Nanobody design against a Flavobacteriaceae LTXXQ motif family protein

The target is an LTXXQ motif family protein from Flavobacteriaceae, possibly a single domain of it. The site is mostly helical and rich in glutamate, with hydrophobic side chains among the charged ones.

Target sequence: MKKIVLTLMLFSFALGFSQDDEGTYSKILDKQIEALQLSGDKKDAFVEISEKYFEKIKATRESEVSRMSKFKELKAIQDSKNKEMEALLTESEFETYKELQKENREMMKDRYKQQKKS

Starting nanobody (VHH): EVQLVESGGGVVQPGGSLRLSCVASRITFGNRVKAWYRQTPGNQRDWLATIISTGKGNYADSVKGRFTVSRDNAKNTVYLQMNSLRPEDTALYYCRDFFFDYWGQGTLVTVSS

All structures and binding effects here are computed, not measured. Numbering is sequential along each chain and follows no antibody scheme.

Initially, the binder's CDR1 lies near target E103, CDR2 runs along target S92 to E99, and CDR3 spans target K31 to A35 and E103 to M107. Each variant mutates the running best binder, which changes only where stated.

The first variant combines R32S and S53L. Binder R32 packs against target E103 and forms a salt bridge with E106, while binder S53 hydrogen-bonds to target E99. This binder is predicted to engage the target far less tightly than the starting design does. No reliable pose emerges; losing polar partners for the glutamates may be why.

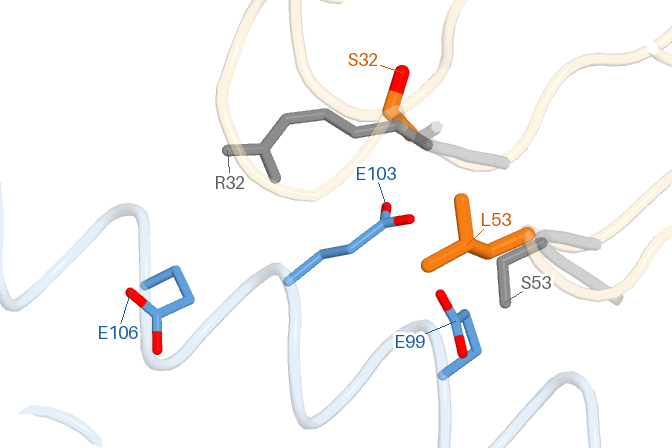
R32S and S53L, with old side chains gray, new ones orange, and target E99, E103 and E106 blue. Only one of the repeated predictions is pictured each time, with dashes for its possible hydrogen bonds; the discussion ignores those that don't recur across predictions.

R96Y and F100L alter CDR3, where R96 pairs with target E34 and F100 rests on target M107. In silico, they should raise affinity, and both enter the running best. Y96 hydrogen-bonds to target K31, and binder L100 has no lasting contact. Binder F99 reaches target I28, and binder R32 moves its salt bridge to target E103. The loops may settle more favorably, though neither mutation can be credited alone.

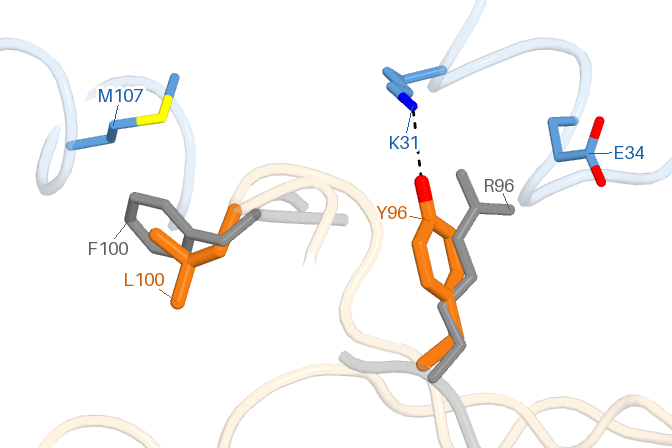
R96Y and F100L with target K31, E34 and M107.

R32L, V33I, F98L and F99W come together. Binder R32 and V33 both contact target E103, F98 lies against target E34 and A35, and F99 touches target I28, K31, L100, E103, N104 and M107. For this set, predicted binding is lower. The replacements keep much of the packing, and W99 hydrogen-bonds to target E103, but position 32 loses its salt bridge. The cause is unresolved.

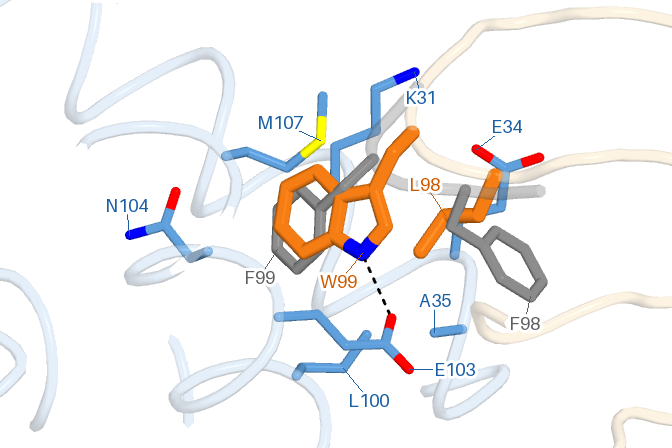
F99W and F98L with target K31, E34, A35, E103 and M107.

R32L and K56G replace the salt-bridge partners of target E103 and E95, respectively. The mutant is expected to bind far less avidly than the running best. L32 still touches target E103, while G56 has no stable contact. Removing positive charges opposite an acidic surface is a likely explanation.

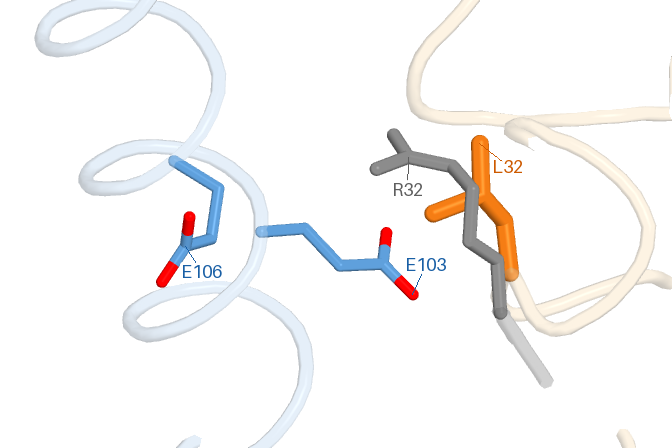
R32L with target E103 and E106.

F99Q puts an amide in place of the ring lying between target K31 and M107. With it, the modelled binder grips the target about the same. Q99 packs against target E103 and M107 and hydrogen-bonds to N104, suggesting that the ring is dispensable despite its broad contact.

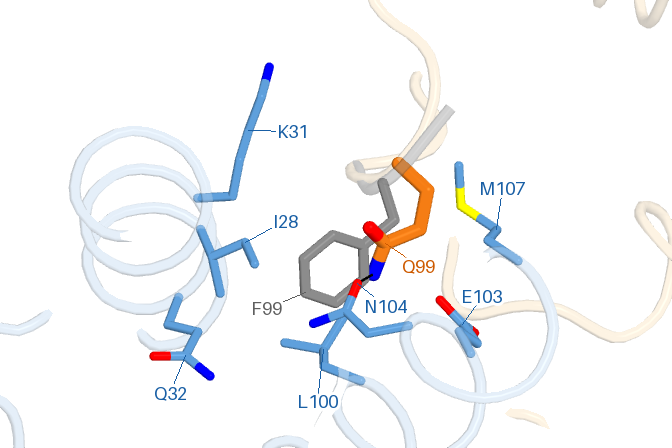
F99Q with target K31, E103, N104 and M107.

N58D and F98A change the hydrogen-bond partner of target S92 and the ring on target E34 and A35. In short, the prediction is much worse. The binder has no dependable placement. Lost packing and an added negative charge near glutamates could each contribute.

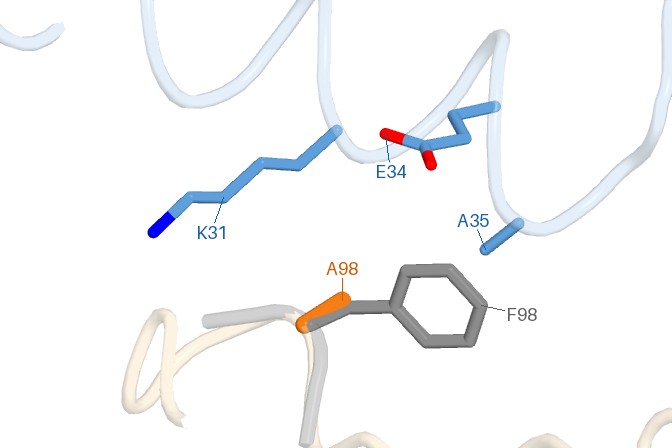
F98A with target K31, E34 and A35.

Y96P replaces the tyrosine that hydrogen-bonds to target K31. The binder bearing it is predicted to engage the target far less tightly than the running best does. P96 makes no persistent contact, and binder V33 loses its packing against target E103. Proline restricts the backbone and lacks an amide hydrogen, so it may distort the base of CDR3.

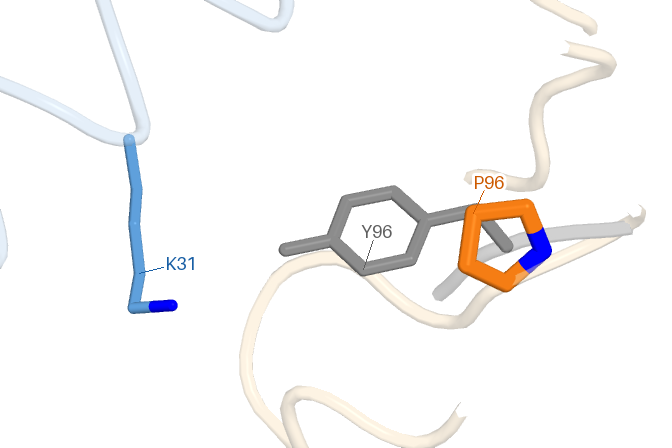
Y96P with target K31.

R32P and F99Y change the arginine paired with target E103 and the ring beside target M107. In silico, they should leave affinity about level. P32 only grazes target E103, while Y99 lies against target E103, E106 and M107 and hydrogen-bonds to D110. Binder F29 also reaches target E106. These gains may offset the lost salt bridge, or that bridge may matter little.

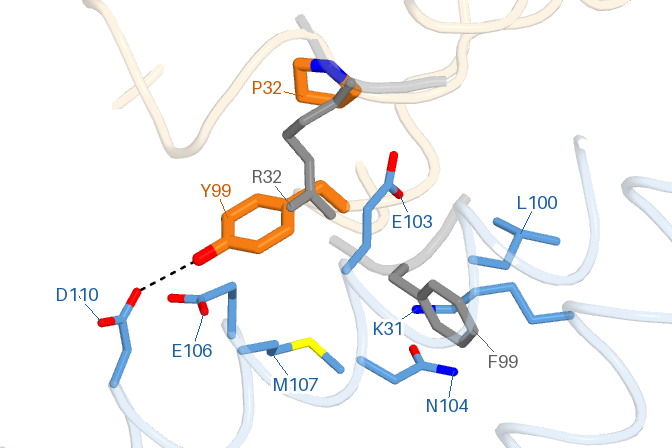
F99Y and R32P with target E103, E106, M107 and D110.

T54K accompanies F99Y next. Binder T54 only brushes target E99, while F99 has its broad contact around target M107. For this pair, computed binding is lower. K54 stays marginal, and Y99 keeps target E103 and M107 without bonding to D110. Since F99Q tolerates similarly reduced packing, the contacts do not clearly explain the drop.

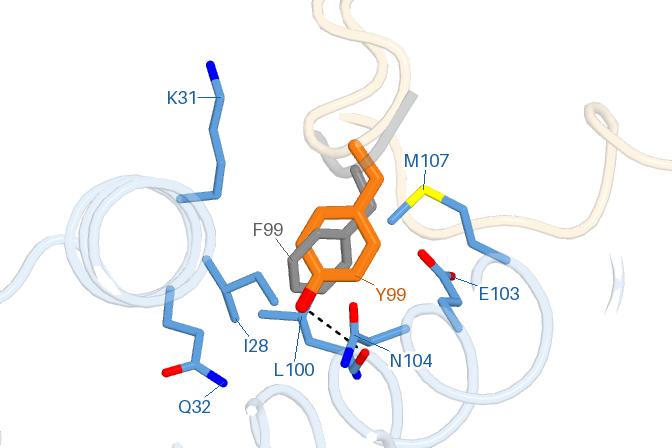
F99Y with target K31, E103, N104 and M107.

T54N alone changes that threonine at the fringe of target E99. The mutant is expected to bind much as the running best does. N54 is just as peripheral, which probably explains why exchanging small polar residues matters little.

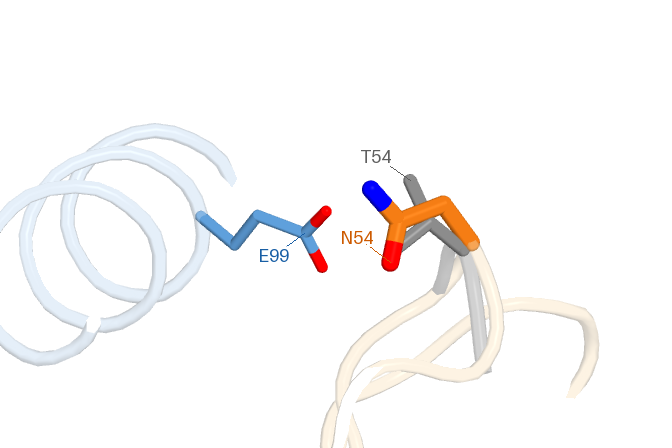
T54N with target E99.

T50S and S53I alter CDR2, where T50 scarcely meets target A35 and S53 makes backbone and side-chain hydrogen bonds to target E99. With them, the modelled binder grips the target far worse. S50 remains marginal. I53 keeps the backbone bond and packs against target E99, but has no hydroxyl to offer the carboxylate. That loss is a plausible cause, though it is not isolated.

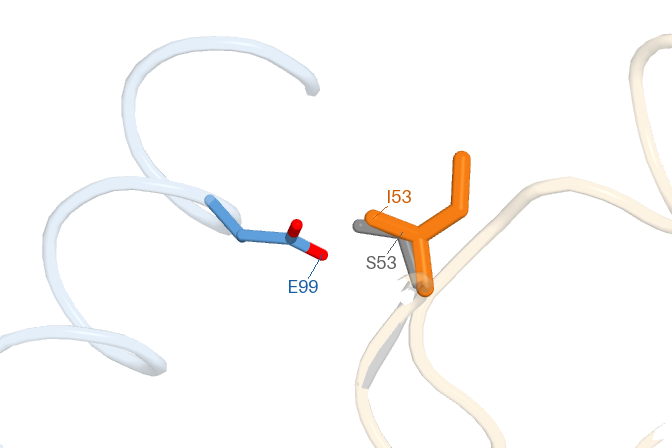
S53I with target E99.

N58W places a large aromatic where asparagine hydrogen-bonds to target S92. In a word, the prediction is better, and W58 joins the running best. It packs against target L36, Q37 and S92 and hydrogen-bonds to T96. The indole probably helps by spanning both stretches of the site while still supplying a hydrogen-bond donor.

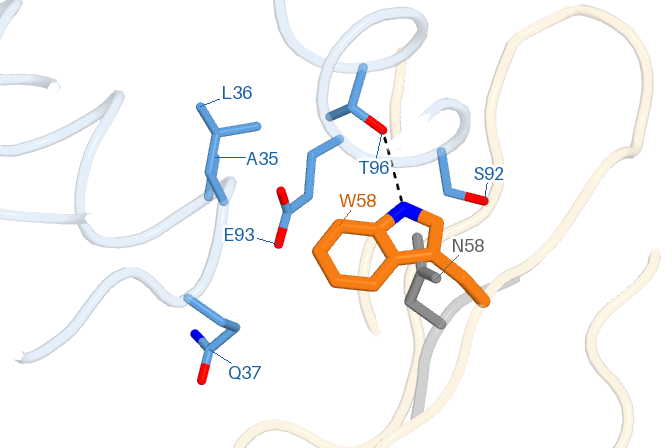
N58W with target L36, Q37, S92 and T96.

I52H replaces a side chain resting on target T96 and E99. In silico, it should sharply lower affinity. H52 keeps that packing, adds target E95 and hydrogen-bonds to T96, so the contacts do not account for the result. The ring might fit poorly or be costly to bury.

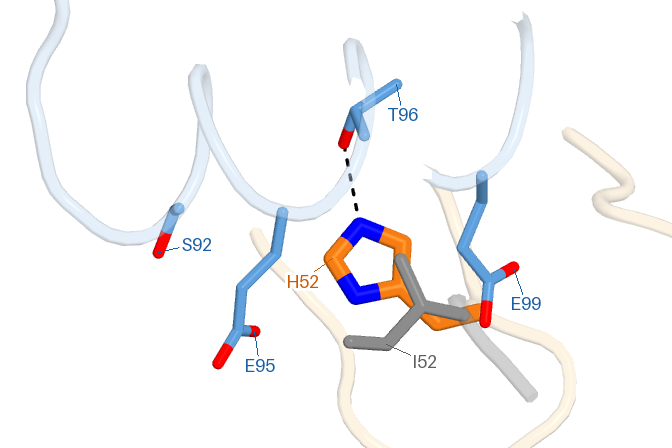
I52H with target E95, T96 and E99.

I52T, Y96R, F98Y and F99G are combined. Binder I52 touches target T96 and E99, Y96 now only skims target K31, F98 covers target E34 and A35, and F99 reaches from target K31 to M107. For this set, predicted binding is higher, and it becomes the running best. T52 meets target E95, R96 regains its salt bridge to target E34 despite the nearby positive K31, and Y98 extends to target L100. G99 hardly makes contact, while binder L100 gains a backbone hydrogen bond to target K31. Glycine may let CDR3 settle more closely, but the individual contributions are unknown.

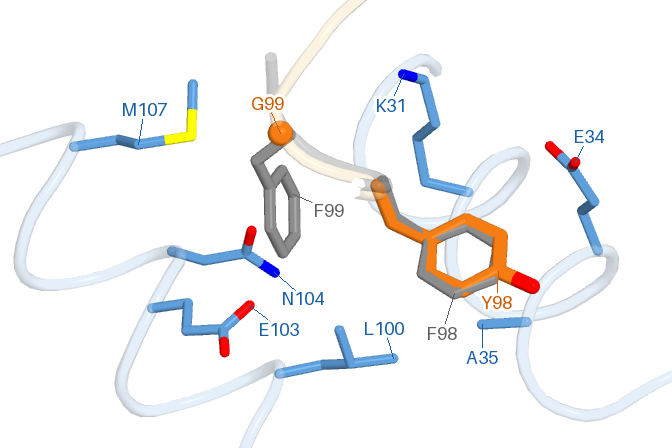
F98Y and F99G with target K31, E34, A35, L100 and M107.

D101Q neutralizes the aspartate paired with target K31. The mutant is expected to bind far less avidly than the running best. Q101 has no sustained contact, and binder L100 loses its backbone bond to the same lysine. The salt bridge probably anchors this end of CDR3.

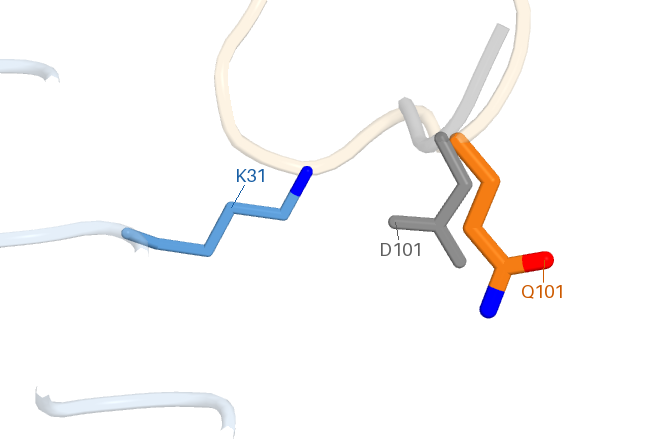
D101Q with target K31.

T52S, T54S, R96I and G99L come next. Binder T52 touches target E95 and R96 pairs with target E34, while T54 and G99 hardly reach the target. With these mutations, the modelled binder grips far worse. No trustworthy pose is found. The lost charge pair or a less flexible CDR3 might be responsible.

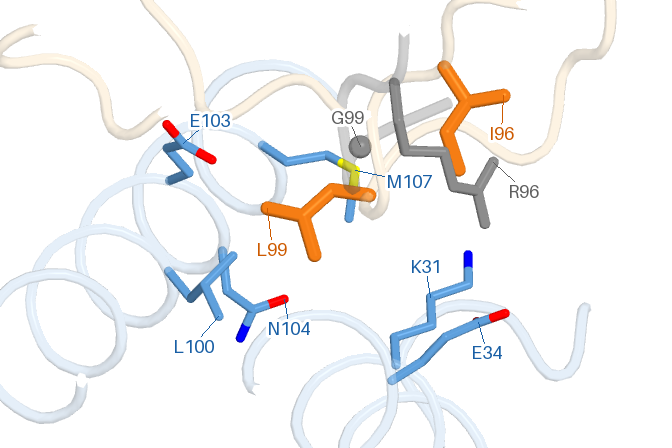
G99L and R96I with target K31, E34, L100 and M107.

T52N and R96I again change the residues facing target E95 and E34. Put briefly, the prediction is much worse. The pose is again uncertain. R96I is a shared suspect but is never tested alone, and since tyrosine serves earlier at position 96, shape may matter as well as charge.

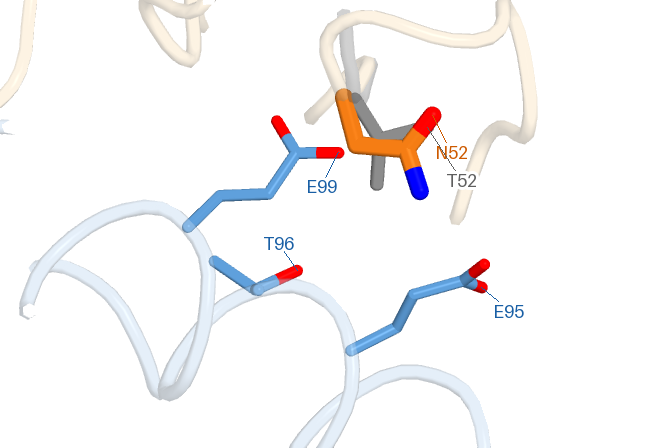
T52N laid onto the earlier design's pose, with target E95, T96 and E99.

The best design overall carries I52T, N58W, F98Y, F99G and F100L, with position 96 back at arginine. It is predicted to bind far better than the start, and its modelled interface is confident.

Final sequence: EVQLVESGGGVVQPGGSLRLSCVASRITFGNRVKAWYRQTPGNQRDWLATITSTGKGWYADSVKGRFTVSRDNAKNTVYLQMNSLRPEDTALYYCRDYGLDYWGQGTLVTVSS

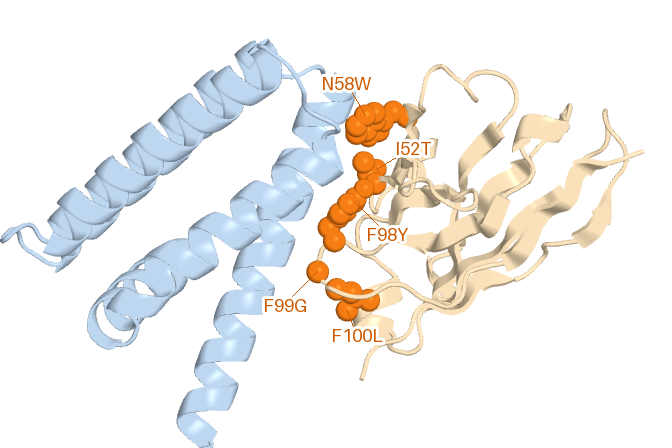
The final complex, with the target pale blue, the binder pale orange and side chains that differ from the start as orange spheres.

The predictions favor a binder that complements the site's charges and lays aromatic rings across its hydrophobic patches. The clearest evidence supports tryptophan at binder position 58, spanning target L36 and T96, and aspartate at 101, paired with target K31. Combined mutations suggest keeping binder S53 for hydrogen bonds to target E99, K56 and R96 for salt bridges to target E95 and E34, and an aromatic at 98 over target A35. Binder V33, Y37 and W47 also contact the target but are not tested individually.

Binder position 99 needs no large ring, 54 accepts asparagine, and R32 is replaceable in at least one combination. The predictions disfavor histidine at 52, proline at 96 and glutamine at 101, along with the tested combinations that make 53 hydrophobic, remove K56 or put isoleucine at 96.